The target was a clan AA aspartic protease from Acidobacteriota, and the binder was a nanobody (VHH) of 116 residues.

Target sequence: MSSWSLAFSERIRYLSEAEGITIEVWLSSDEDTIIPIDAKLDTASTFCVFKPQYAALLGLDLEKGSRERIRTATGSFIAFGHEVTLTVEDLEWPATVYFAADESFPINVVGRVGFIDRPRIGLVDYESLLYLNAYENSLI

Starting nanobody: QVQLQESGGGLVQAGGSLRLSCVASGRTDSLNVSVWFRQAPGKERKFVAAINGEVTVYAESVKGRFTISRDNAKNTVHLQMNSLKPEDTAVYYCHSQDSVNKAQYWGKGTQVTVSS

In silico complex, binder last:
Amino acid sequence: MSSWSLAFSERIRYLSEAEGITIEVWLSSDEDTIIPIDAKLDTASTFCVFKPQYAALLGLDLEKGSRERIRTATGSFIAFGHEVTLTVEDLEWPATVYFAADESFPINVVGRVGFIDRPRIGLVDYESLLYLNAYENSLI
Amino acid sequence: QVQLQESGGGLVQAGGSLRLSCVASGRTDSLNVSVWFRQAPGKERKFVAAINGEVTVYAESVKGRFTISRDNAKNTVHLQMNSLKPEDTAVYYCHSQDSVNKAQYWGKGTQVTVSS
Repeated sequence: MSSWSLAFSERIRYLSEAEGITIEVWLSSDEDTIIPIDAKLDTASTFCVFKPQYAALLGLDLEKGSRERIRTATGSFIAFGHEVTLTVEDLEWPATVYFAADESFPINVVGRVGFIDRPRIGLVDYESLLYLNAYENSLI
Repeated sequence: QVQLQESGGGLVQAGGSLRLSCVASGRTDSLNVSVWFRQAPGKERKFVAAINGEVTVYAESVKGRFTISRDNAKNTVHLQMNSLKPEDTAVYYCHSQDSVNKAQYWGKGTQVTVSS
């Protein structure tokens, strides 16, 4: 029987009592404005989706992003995609992320496209640890 | 070329209020985004609130209790903290950004302690 091991360069200890696995990510626009956002890691989400106020804070014109109807288990919502640089710990990469149209959007999530698909990820939830490393692109 | 100085921290009982101030000095004409962070003992620094022009954003843990505001005439950013809880105990840091000169600035922090 063979075994597998993975190496990681970053480790995040998240709060185990929080609603979901919540981590701090940083978004920056081409204007060099950079903001921190608490976002839930959501492997069931295709996209990274943030409240629209963060687009305004970054100086982005929300509706000039690519419009997308994002489907959920209970319905759908409209969001607008924008190119940003997403940073977590010492790792960063360009990503298309989405900002919901609804100002009452309840929670920021980081999903598959633009977050989970970028770094190598190790989740050890019984220790409340999320491990990260740059994927094969050697970003960092 | 910009210095940030926080003030207004202290000891307060749960349910109480404090008002933090962050005064910017130096070449401040192009500062745009201001952020409050906090760091509890043994924990990582966490986002609290941000302001850019009229746009404000809050961490969920403080929404409805804290209010960020800016007085451009005095180059001062405030954080009004109401209904304080023991979990709000932290060092609060002011952070400002200058997108024109592509620079970021941090204050030295002010201690807030909320007793039960």

The site on the target comprised strand residues (Trp26, Ile35, Pro36), a loop running from the acidic Glu31 and Asp32 to Ile34, and a helix bearing Gln53, Tyr54, Ala56 and Leu57. The starting nanobody met the strands with its framework, the loop with CDR3 and the helix with CDR2. Numbering is sequential along each chain and follows no antibody scheme.

All structures and changes in binding were computed, not measured. Each variant carried mutations in the nanobody and was compared with the parent sequence, the best design up to that point.

## Variant 1: position 56

With arginine in place of Thr56, the predicted hold on the target was neither tighter nor looser. Neither residue made a lasting target contact from this CDR2 position. A salt bridge between binder Glu60 and target Lys51 disappeared without evident cost, and the parent sequence was kept.

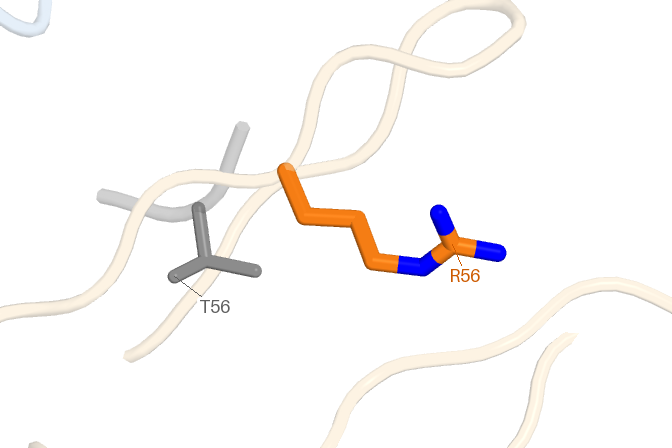
Arginine (orange) in place of Thr56 (gray), with no target residue (blue in the close-ups) near enough to be drawn. Dashes in these pictures mark polar contacts in a single prediction; the text follows the consensus of the predictions, so the two can differ.

## Variant 2: positions 57 and 58

Phenylalanine in place of Val57, with isoleucine in place of Tyr58, yielded a binder predicted to be looser. Val57 had rested against Gln53, Tyr54 and Leu57 of the target helix, while Tyr58 only grazed Tyr54. The variant could not be placed reliably on the target. A phenyl ring may have been too large for the space valine filled, although the two mutations were not separated.

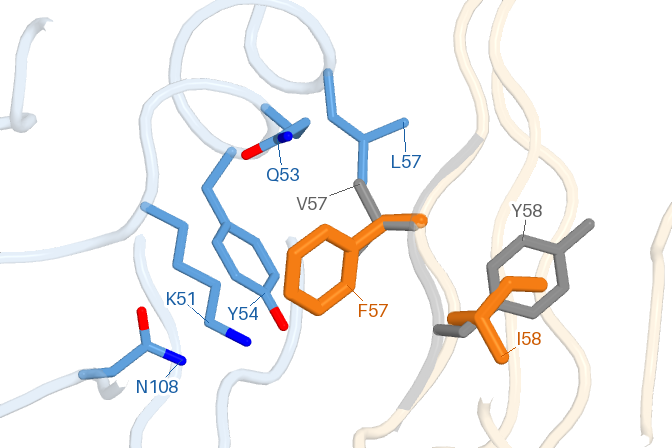
Phenylalanine in place of Val57 and isoleucine in place of Tyr58, overlaid on the parent pose near target Gln53, Tyr54 and Leu57.

## Variant 3: position 97

With arginine in place of Gln97, the computed affinity probably sank below that of the parent sequence. The glutamine had lain against target Ile34 and hydrogen-bonded to its backbone. No dependable pose emerged for arginine, so an acidic loop nearby was apparently not enough to favor a positive charge here.

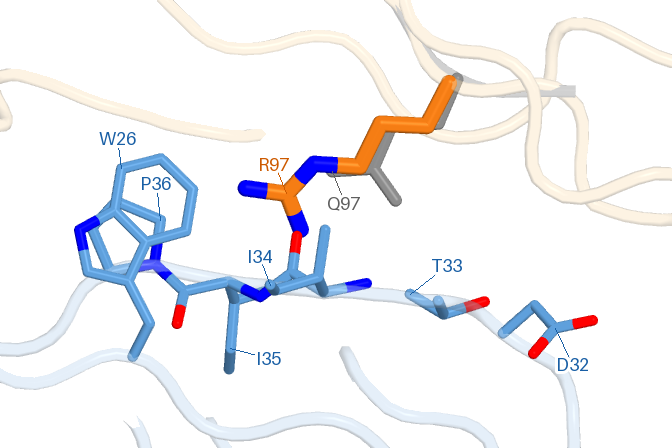
Arginine in place of Gln97, overlaid on the parent pose beside target Asp32, Thr33 and Ile34.

## Variant 4: positions 32 and 104

With lysine in place of Asn32 and histidine in place of Gln104, affinity was estimated to be higher than that of the parent sequence. Asn32 had brushed target Thr33, whereas the lysine found no steady partner. Gln104 had lightly touched target Ile34, and histidine added a similarly faint contact with Asp32. These contacts did not explain the gain. Both mutations were carried forward.

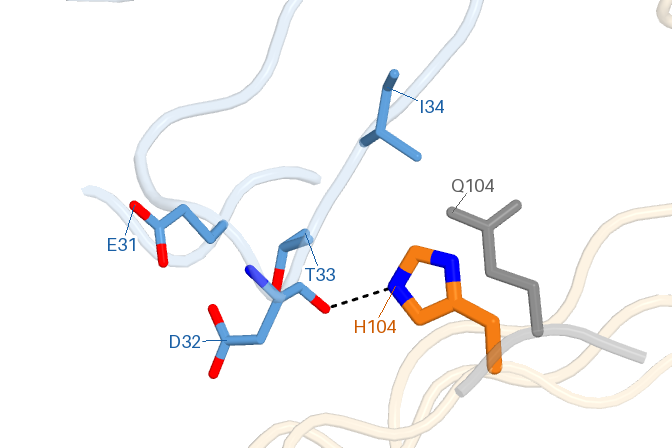
Histidine in place of Gln104, beside the target loop from Glu31 to Ile34.

## Variant 5: positions 97 and 102

Bearing methionine in place of Gln97 and histidine in place of Lys102, the nanobody was predicted to bind far less strongly. Gln97 had engaged target Ile34 and Lys102 had lain against target Asp32, but the variant had no well-defined pose. Losing a hydrogen-bonding amide and a positive charge together may have released CDR3 from the loop.

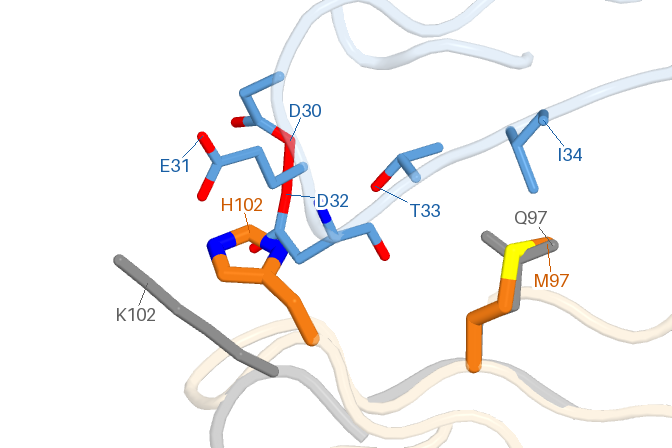
Methionine in place of Gln97 and histidine in place of Lys102, overlaid on the parent pose near target Asp32 and Ile34.

## Variant 6: positions 52 and 55

Glycine in place of Asn52 and isoleucine in place of Val55 left the modelled hold about the same. Glycine gave up a hydrogen bond to the backbone of target Leu57 and most of the packing against it. Isoleucine kept valine's contacts with target Gln53 and Ala56 and also reached Leu57, perhaps offsetting that loss. Neither mutation was retained.

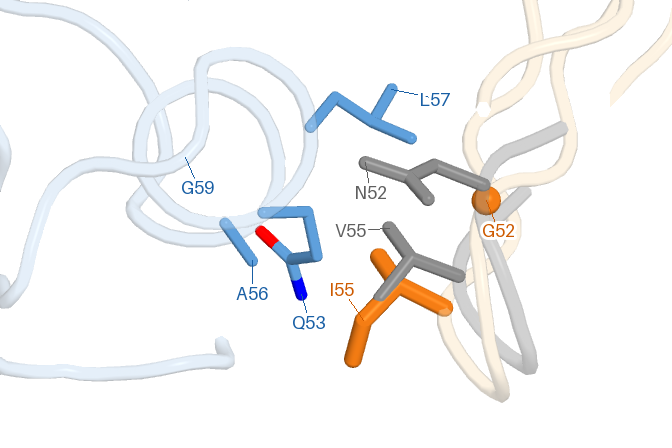
Glycine in place of Asn52 and isoleucine in place of Val55, with target Gln53, Ala56 and Leu57.

## Variant 7: position 97

Tryptophan in place of Gln97 yielded a binder predicted to be far tighter. The hydrogen bond to the target backbone moved from Ile34 to Asp32, and packing extended from Ile34 to include Thr33. An indole combines a hydrogen-bond donor with a broad, rigid face, which may explain why it suited this loop when flexible arginine and methionine apparently had not.

Elsewhere, binder Val33, Val35 and Lys43 gained contacts with target Ile35, Pro36 and Leu15, respectively, and binder Glu44 no longer lay near the like charge of target Glu89. Binder Phe47 lost a backbone hydrogen bond to target Glu24, and Lys102 its packing on target Asp32. This variant became the parent sequence.

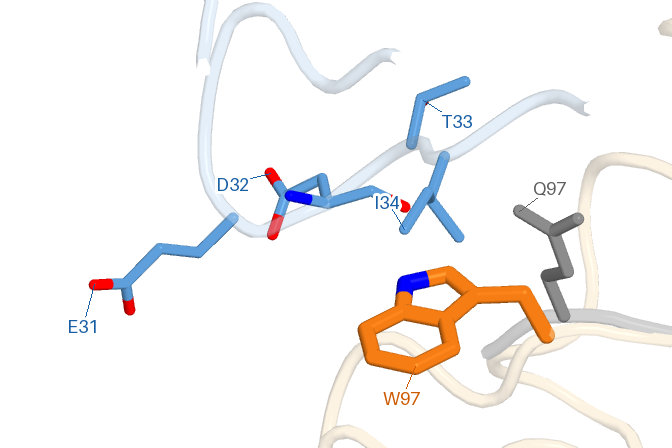
Tryptophan in place of Gln97 near target Asp32, Thr33 and Ile34, with the earlier binder overlaid on the new pose.

## Variant 8: positions 57 and 95

With glutamine in place of Val57 and tyrosine in place of His95, the computed affinity probably fell far below that of the parent sequence. Val57 had contacted the target helix and His95 had leaned on target Trp26, while the variant could not be positioned with confidence. Added polarity at the helix or added bulk at Trp26 could have been responsible.

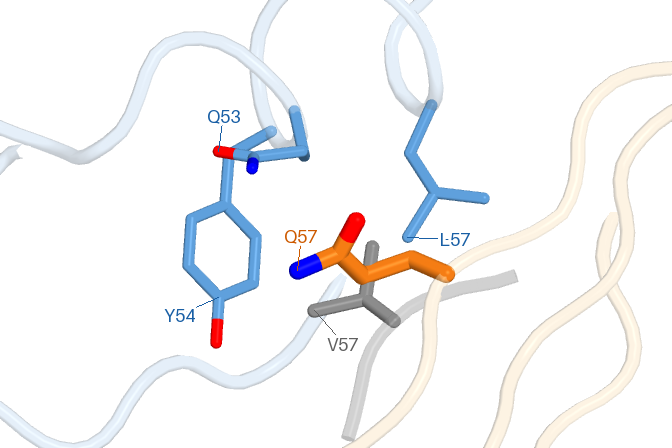
Glutamine in place of Val57, with target Gln53, Tyr54 and Leu57.

## Variant 9: positions 33 and 99

With threonine in place of Val33 and arginine in place of Ser99, affinity was estimated to be much lower. Binder residue 33 shifted from target Ile35 to Leu57, and residue 99 from target Asp32 to Glu31. Binder Lys43 and Lys102 lost their packing on target Leu15 and Glu31, respectively. Threonine's hydroxyl may have suited the nonpolar Ile35 poorly, or arginine may have displaced Lys102.

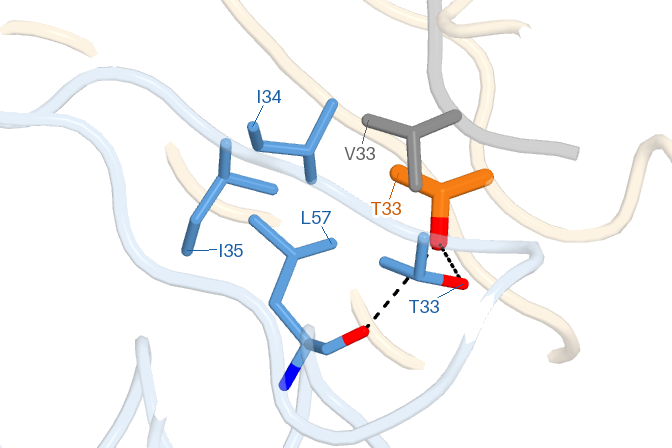
Threonine in place of Val33, with target Ile35 and Leu57.

## Variant 10: position 99

Bearing alanine in place of Ser99, the nanobody was expected to bind with essentially unchanged strength. Alanine sat against target Asp32 as serine had, although binder Trp97 lost its packing on target Thr33. The hydroxyl therefore seemed dispensable, and the parent sequence stood.

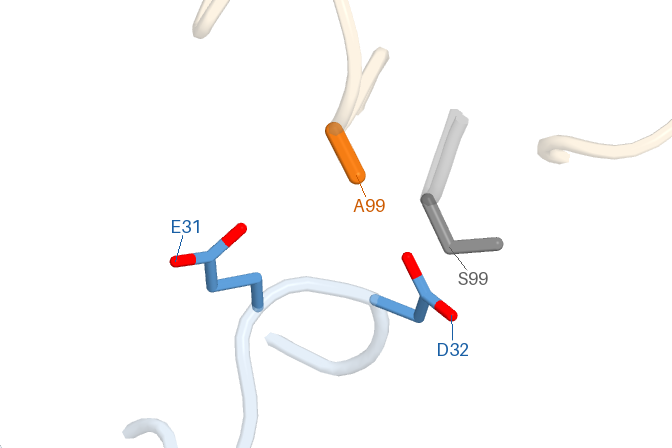
Alanine in place of Ser99, beside target Glu31 and Asp32.

## Variant 11: positions 50 and 102

Phenylalanine in place of Ala50 and arginine in place of Lys102 made the predicted hold far looser. Ala50 had abutted target Leu57. Lys102 had formed salt bridges with target Glu31 and Asp32, lying along Glu31 and hydrogen-bonding to its backbone. No reliable pose resulted. Since arginine preserved the charge, a poor steric fit at either position was a plausible cause.

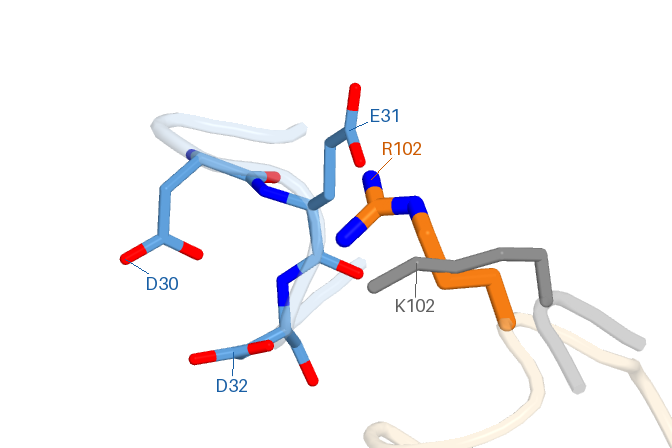
Arginine in place of Lys102, overlaid on the parent pose near target Asp30, Glu31 and Asp32.

## Variant 12: position 30

Asparagine in place of Ser30 yielded a binder modelled as equivalent to the parent sequence. Neither side chain engaged the target consistently from this CDR1 position. A salt bridge appeared between binder Lys46 and target Asp38 without clear benefit, and the mutation was not kept.

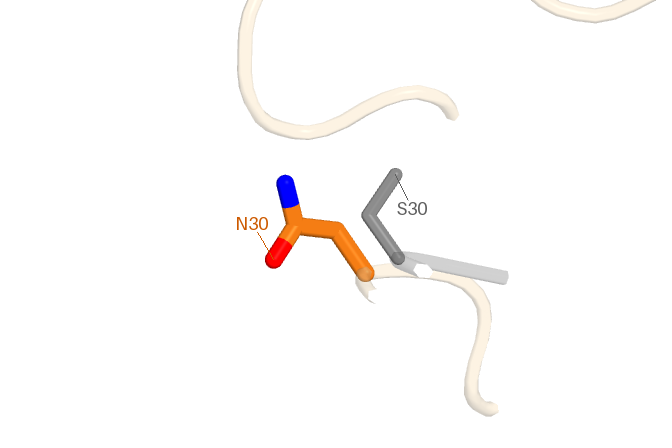
Asparagine in place of Ser30, with no target residue close enough to be shown.

## Variant 13: positions 51 and 55

With glycine in place of Ile51 and glutamate in place of Val55, the computed affinity probably dropped below that of the parent sequence. Residue 51 still skimmed target Leu57, and residue 55 still met target Ala56. However, packing on Leu57 passed from binder Ala50 to Asn52, binder Lys43 left target Leu15, and binder Arg45 lost its salt bridge with target Glu24. Glycine may have loosened CDR2, or a carboxylate may have been unfavorable beside the nonpolar Ala56.

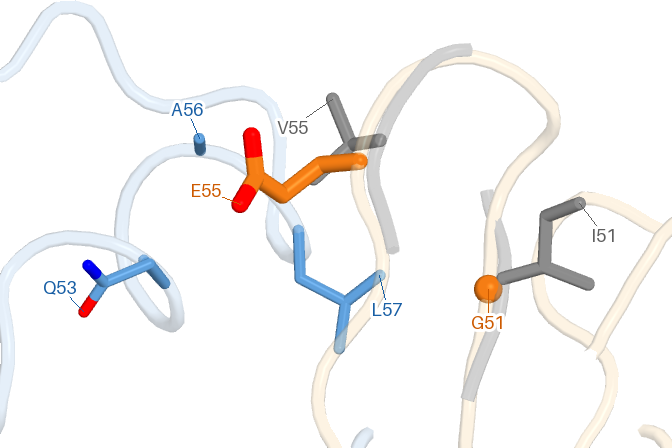
Glycine in place of Ile51 and glutamate in place of Val55, with target Gln53, Ala56 and Leu57.

## Variant 14: positions 95 and 102

With phenylalanine in place of His95 and leucine in place of Lys102, affinity was estimated to be far lower. His95 had contacted target Trp26 and Lys102 the acidic loop, but the variant's placement was uncertain. Leucine cannot form lysine's salt bridges, which offered a likely explanation, though phenylalanine may also have contributed.

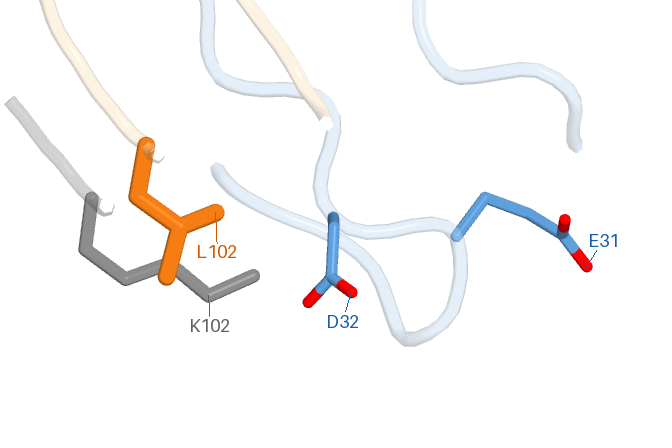
Leucine in place of Lys102, beside target Glu31 and Asp32.

## Variant 15: positions 99 and 102

Bearing leucine in place of Ser99 and asparagine in place of Lys102, the nanobody was predicted to bind much less strongly. Both original residues had contacted target Asp32, and the lysine also Glu31. The variant gave no trustworthy pose, possibly because these carboxylates lost a countercharge while gaining a bulky nonpolar neighbor.

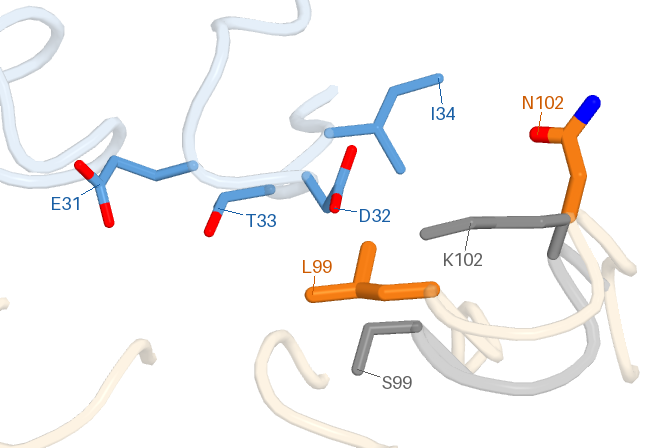
Leucine in place of Ser99 and asparagine in place of Lys102, overlaid on the parent pose near target Glu31 and Asp32.

## The final design

The best design was variant 7, which carried lysine in place of Asn32, tryptophan in place of Gln97 and histidine in place of Gln104. Its interface was modelled with confidence, and its predicted binding was far stronger than that of the starting nanobody.

Final nanobody: QVQLQESGGGLVQAGGSLRLSCVASGRTDSLKVSVWFRQAPGKERKFVAAINGEVTVYAESVKGRFTISRDNAKNTVHLQMNSLKPEDTAVYYCHSWDSVNKAHYWGKGTQVTVSS

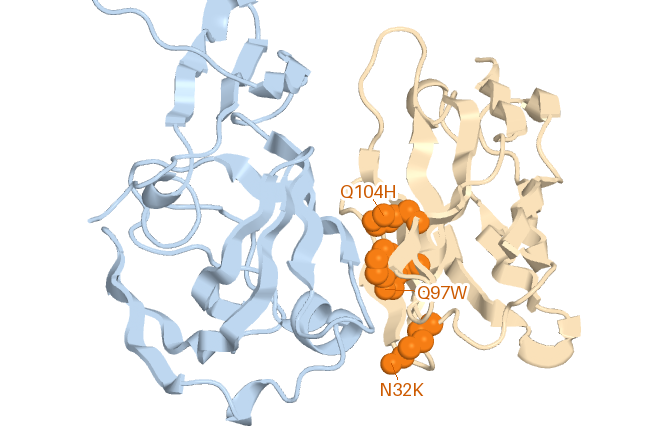
The final complex, with the target pale blue, the binder pale orange and the side chains that differ from the start as orange spheres.

At the target loop, the predictions favored tryptophan at binder position 97, the only gain traced to a single mutation. They also favored a small residue at 99 and lysine at 102, facing target Glu31 and Asp32. Every variant lacking that lysine fared far worse, although each carried a second mutation. Over the strands, the favored design set binder Phe37, His95, His104 and Trp106 around target Trp26, with Val33, Val35 and Phe47 covering target Ile35 and Pro36. Against the helix it used the compact nonpolar side chains of binder Ala50, Val55 and Val57.

Mutations at binder positions 30 and 56 made little predicted difference. The predictions argued against arginine at 97 and, on the weaker evidence of paired mutations, against larger residues at 50, 57, 95 and 99, threonine at 33, glycine at 51 and a negative charge at 55.